Side-chain swaps in a minibinder against a DUF6950 family protein

The target was a DUF6950 family protein from Sphingomonadales.

Target sequence: MGVPVRRDRKALIAFIEARAAMAHDFDGNDCVSFTMGAVAAQFGSHPEIGVRWHDERSAKRAIATLGGIEAATDARFARIAPHEAQFGDIAGVVDEETGFHLMLVEGQMLVAPGEAGLARLPRSRMVAAWRARGAVS

Starting binder sequence: MKTIKSILIEAILEILYAMYDFVENMMYRLYEREEEGGGSEKSKRKARFLQRIAYFLYEQIRILRKIKKQ

Computed backbone of the complex, before any changes:
Amino acid sequence: MGVPVRRDRKALIAFIEARAAMAHDFDGNDCVSFTMGAVAAQFGSHPEIGVRWHDERSAKRAIATLGGIEAATDARFARIAPHEAQFGDIAGVVDEETGFHLMLVEGQMLVAPGEAGLARLPRSRMVAAWRARGAVS
Amino acid sequence: MKTIKSILIEAILEILYAMYDFVENMMYRLYEREEEGGGSEKSKRKARFLQRIAYFLYEQIRILRKIKKQ
């Protein structure tokens, strides 16, 4: 079995608190950016994405280059059963308007940037989960 | 500037963080056994109990961090 996952809980909680009132923004605070920021807070780094974006148009191009958000997440993190997801892990949800997107597992809730700050959904809404980890190097 | 209240809350928070990590490590060990095919009803009940403990600990941490900021 592999090395146990170690996380910086204080850094993760501080990261979430710092973003509480920060609205969704394709320049650094979208579902992917927020989730990767949370991973980096916990582990000091996150796996490299390989593309960059700063607005909706470039974000759509980045997603297309990656083959979709779910595929990109599968390429970088180990998939786990939703019931195994812990605070700081990655959840996938499906929204009628935006399609598949990421949320951070926060215990009983999932959290991601929303219109006026962080938005939360019950963890029962996740359809996929991945174990968070830092960059391999 | 730190107060006596702030120093005490920080000490309690460190204990809560340590307790959370301990509970989470226990849950990881149970999930590892489950993936190896060794899961039982007792093991599943233990994992659910530990999860509830983790939720409680996180709520206490959030409350104390909020109080510390006031």

All structures and outcomes were computed rather than measured, with each swap judged by comparing predicted interfaces.

The first design made the swap Y31L in the binder's first helix, where tyrosine hydrogen-bonded to the backbone of target H83 and rested against target E84. It was predicted to be very harmful relative to the start. No reliable pose emerged, perhaps because leucine lacks both the ring and the hydroxyl.

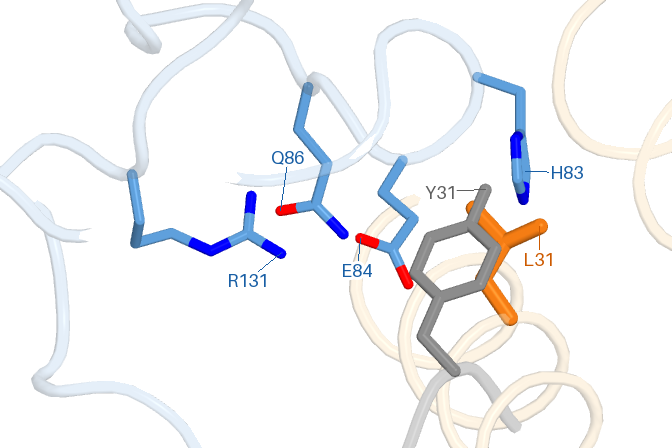
Y31L near target H83, E84, Q86 and R131, with the old side chain gray, the new one orange and target residues blue. Throughout, dashed lines are the polar contacts of just the one model drawn; the text goes by what most predictions agree on, which may be fewer bonds.

Y31V replaced the same tyrosine with valine. This too was predicted to be very harmful, leaving the binder's placement uncertain. Both aliphatic residues probably lacked the reach and polar tip needed at target H83.

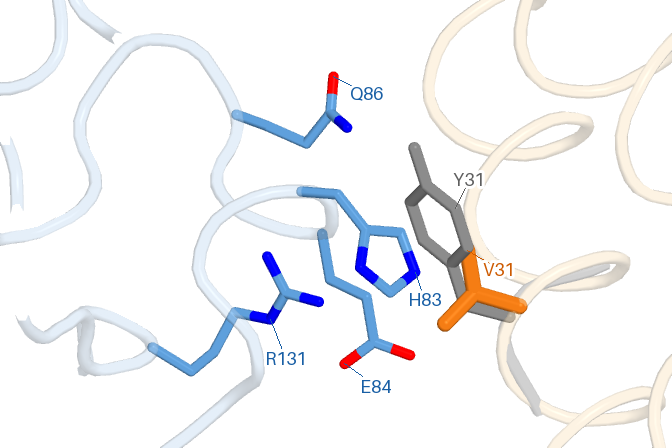
Y31V laid onto the earlier pose, with target H83, E84, Q86 and R131.

E24R reversed the charge of a first-helix glutamate that formed a salt bridge with target R9 and touched target Q86. The prediction was of severe harm. The complex had no dependable arrangement, plausibly because a bulky cation suited neither target R9 nor the space beside it.

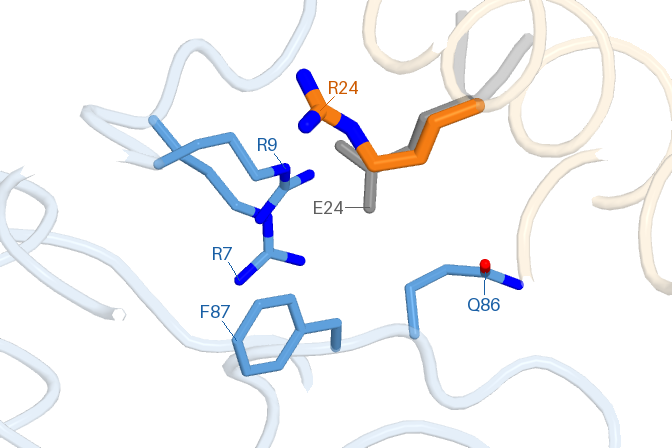
E24R laid onto the earlier pose, with target R7, R9, Q86 and F87.

Q51R changed a second-helix glutamine that only grazed target H83, A85 and R123. Predicted to be helpful, it displaced the start as the current lead. Arginine hydrogen-bonded to the backbone of target H83, which apparently outweighed sitting near the like charge of target R123. Elsewhere, binder E24 gained packing against target R9 and a hydrogen bond to target Q86, while binder Y28 met target P4.

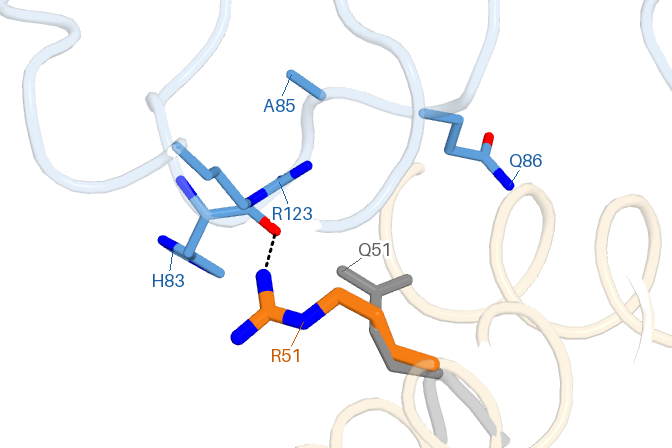
Q51R with target H83, A85, Q86 and R123.

Y20F removed the hydroxyl from a first-helix ring lying against target R9 and F87. The swap was predicted to be very helpful, and the current lead became Y20F+Q51R. Phenylalanine kept both contacts, but its surroundings changed. Binder E24 gave up its salt bridge with target R9 and gained a hydrogen bond to the backbone of target F87. New hydrogen bonds also joined binder N25 to target R9, and the backbone of binder Y28 to target Q86. Losing the hydroxyl may have let this helix settle more favorably.

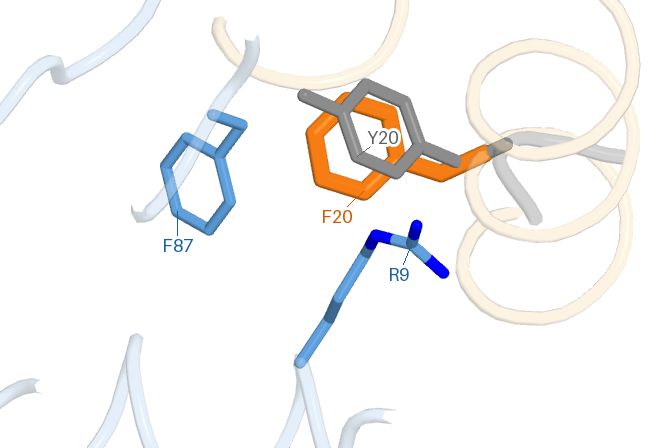
Y20F with target R9 and F87.

E35R replaced a first-helix glutamate that pressed against the similarly charged target E84. It was predicted to be harmless but no improvement, so it was not kept. Arginine formed a salt bridge with target E84, and binder M27 touched target Q86. The contacts did not explain why this brought no gain.

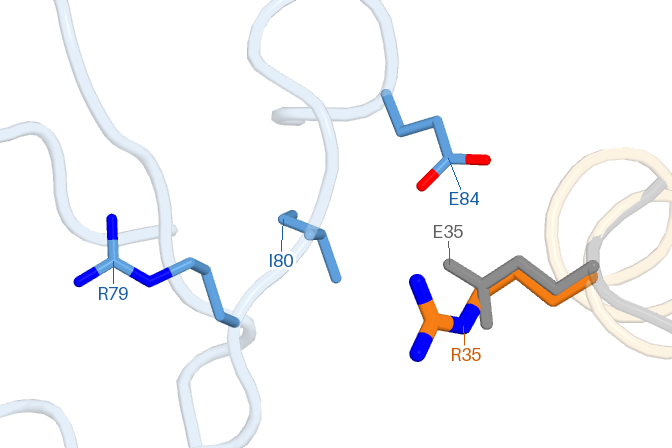
E35R with target R79, I80 and E84.

In the second helix, R62K altered an arginine close to the positive charge of target R120. The design came out level with the current lead, which stayed. Lysine made no lasting target contact, suggesting that the original charge pairing had cost little.

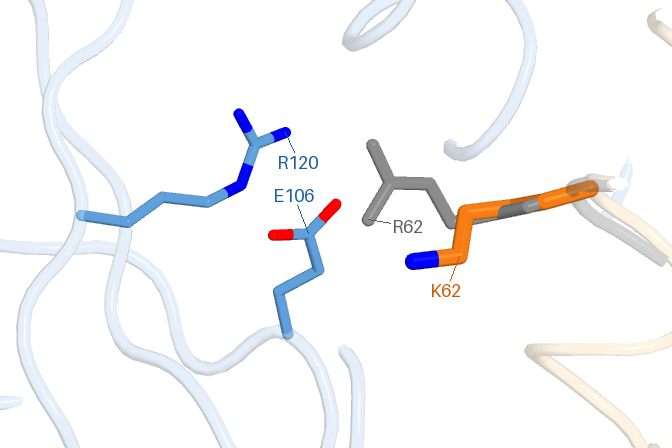
R62K with target E106 and R120.

D21L put leucine in place of a first-helix aspartate that formed a salt bridge with target R9 in the current lead. The predicted effect was very harmful. The binder could no longer be placed with confidence, and the likely cause was the loss of a negative partner for target R9.

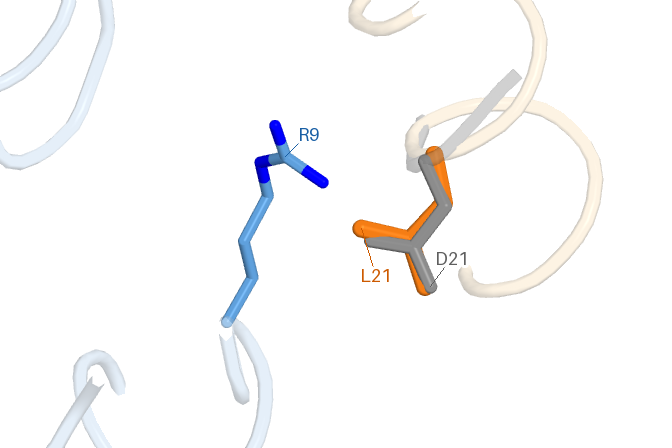
D21L laid onto the earlier pose, with target R9.

S43T added a methyl group to a second-helix serine with no consistent target contact. The swap appeared harmless in the prediction and was not carried forward. Threonine also stayed clear of the target, which probably explained the lack of effect.

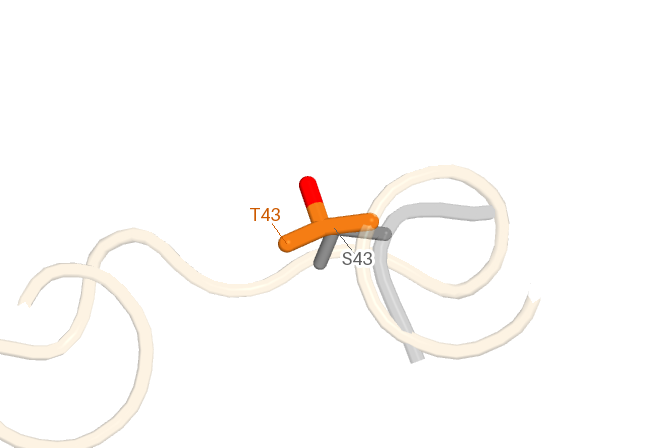
S43T, with no target residue close enough to be drawn.

N25D placed a charge on a first-helix residue that hydrogen-bonded to target R9. Its predicted effect was neutral, leaving the current lead in place. Aspartate turned the contact into a salt bridge, but with binder D21 already paired to that arginine, another acid may have had little to add.

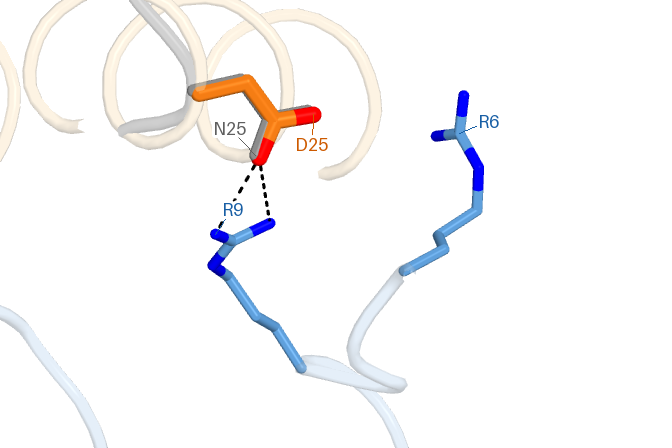
N25D with target R6 and R9.

E24V replaced a glutamate that by now lay against target R9 and hydrogen-bonded to target Q86 and the backbone of target F87. This was predicted to be harmful. Valine touched target R9 and Q86 but made none of those hydrogen bonds. Binder Y28 and Y31 also lost contacts with target Q86. Binder M27 now met target Q86 and binder Y28 engaged target R7, but these gains apparently could not replace the polar network.

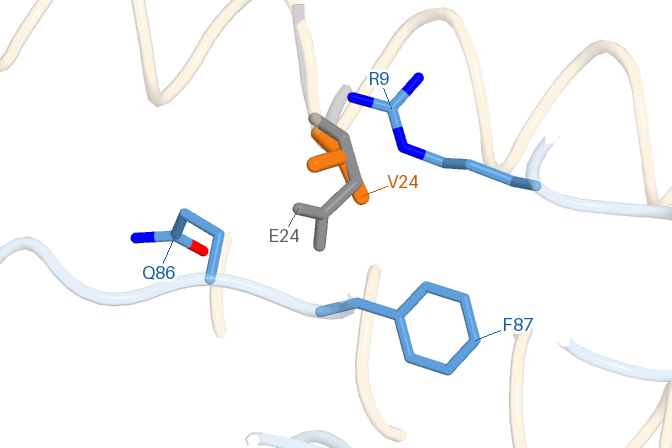
E24V with target R9, Q86 and F87.

Near the end of the second helix, K69R changed a lysine that had no stable partner on the target. It was predicted to be harmless, without earning a place in the current lead. Arginine reached target E17 to form a salt bridge, possibly worth little because binder R65 already paired with that glutamate.

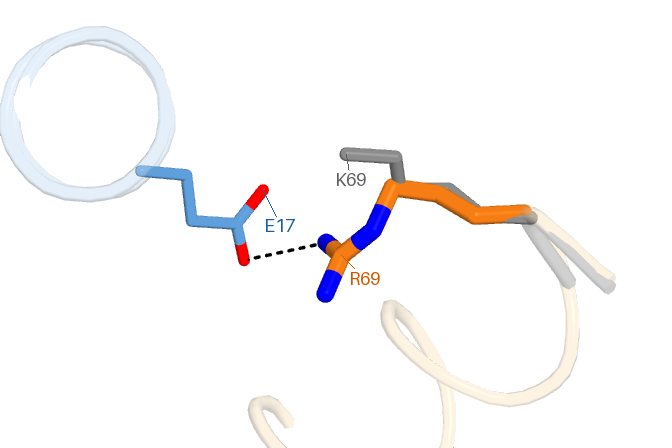
K69R with target E17.

Y55Q exchanged a second-helix ring resting on target G107 and Q108 for an amide. The prediction showed essentially no change, and tyrosine was retained. Glutamine touched target Q108 and hydrogen-bonded to its backbone, while binder R65 gained contact with target A14. Either the ring contributed little or the new contacts made up for it.

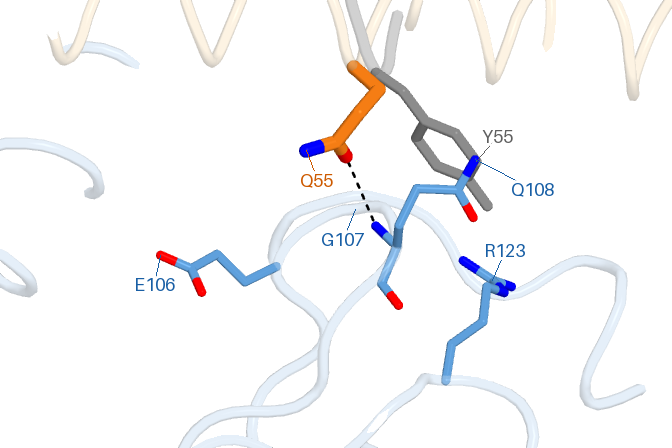
Y55Q with target E106, G107, Q108 and R123.

E24R was then tried on Y20F+Q51R, where the glutamate hydrogen-bonded to target Q86 and F87 and touched target R9 without a salt bridge. Again it was predicted to be very harmful, and no trustworthy pose resulted. Taken with the valine design, this suggested that glutamate mattered for its hydrogen bonds and fit, with a positive charge beside target R9 adding a further penalty.

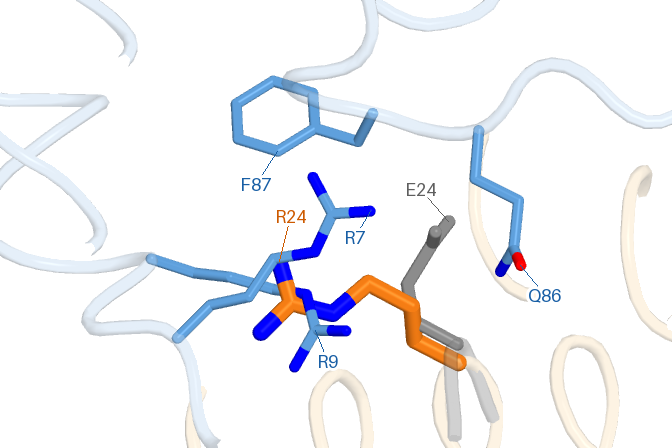
E24R laid onto the earlier pose, with target R7, R9, Q86 and F87.

R51Y replaced the arginine that hydrogen-bonded to the backbone of target H83 and sat near target R123. A harmful effect was predicted. Tyrosine hydrogen-bonded to the backbones of target G107 and Q108 and lay against both, as well as target R123. However, the link from this position to target H83 was gone, as was the backbone hydrogen bond from binder Y28 to target Q86. Where the contacts fell seemed to matter more than how many there were.

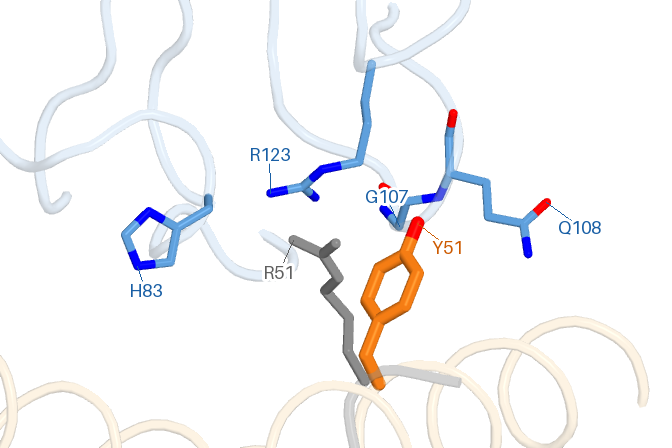
R51Y with target H83, G107, Q108 and R123.

Y55N put a short amide in place of the tyrosine on target G107 and Q108. Predicted to be harmless, it left the current lead unchanged. Asparagine still touched target Q108, and binder Y31 gained packing against target H83. As with glutamine, the ring appeared dispensable.

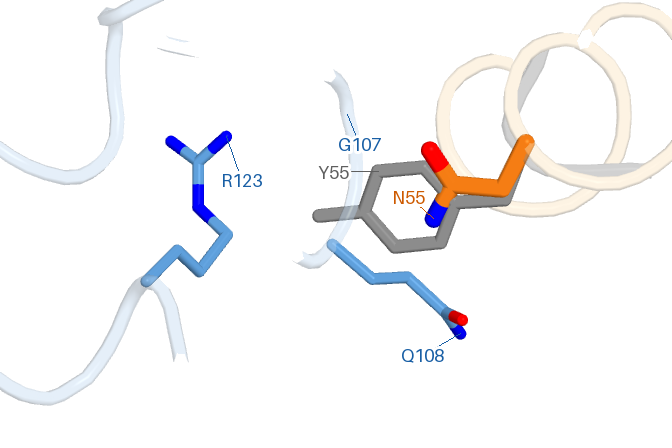
Y55N with target G107, Q108 and R123.

E32L introduced leucine at a first-helix glutamate that made no persistent target contact. The swap was predicted to be neutral and was not adopted. Leucine only brushed target P4, probably burying too little surface to matter.

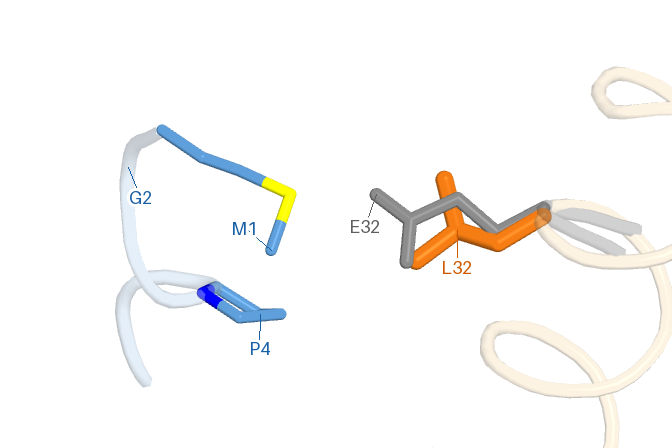
E32L with target M1, G2 and P4.

The best design overall was Y20F+Q51R, which was predicted to be far better than the start and had a confidently modelled interface.

Final binder sequence: MKTIKSILIEAILEILYAMFDFVENMMYRLYEREEEGGGSEKSKRKARFLRRIAYFLYEQIRILRKIKKQ

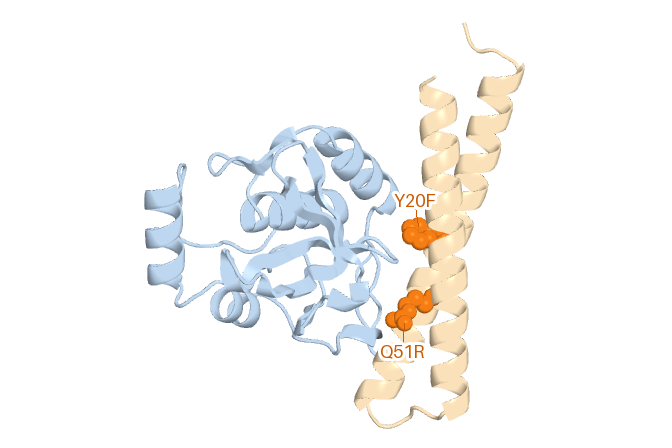
The final complex, with the target pale blue, the binder pale orange and the side chains changed by Y20F+Q51R as orange spheres.

The predictions favored a binder that engaged target R9 and the stretch from target H83 to F87. On the binder's first helix, that meant phenylalanine rather than tyrosine at 20 against target R9 and F87, an acid at 21 for target R9, glutamate at 24 to hydrogen-bond with target Q86 and F87, and tyrosine at 31 to reach the backbone of target H83. On the second helix, arginine at 51 reached that same backbone and was preferred to glutamine or tyrosine. Binder Y28, Y58 and R65 also lay in the interface, but were never swapped, so their needs remained untested.

The predictions disfavored leucine at binder position 21, valine and especially arginine at 24, and smaller aliphatic residues at 31. Binder positions 25, 32, 35, 43, 55, 62 and 69 tolerated the swaps tried, but none improved the design, even when a new salt bridge formed.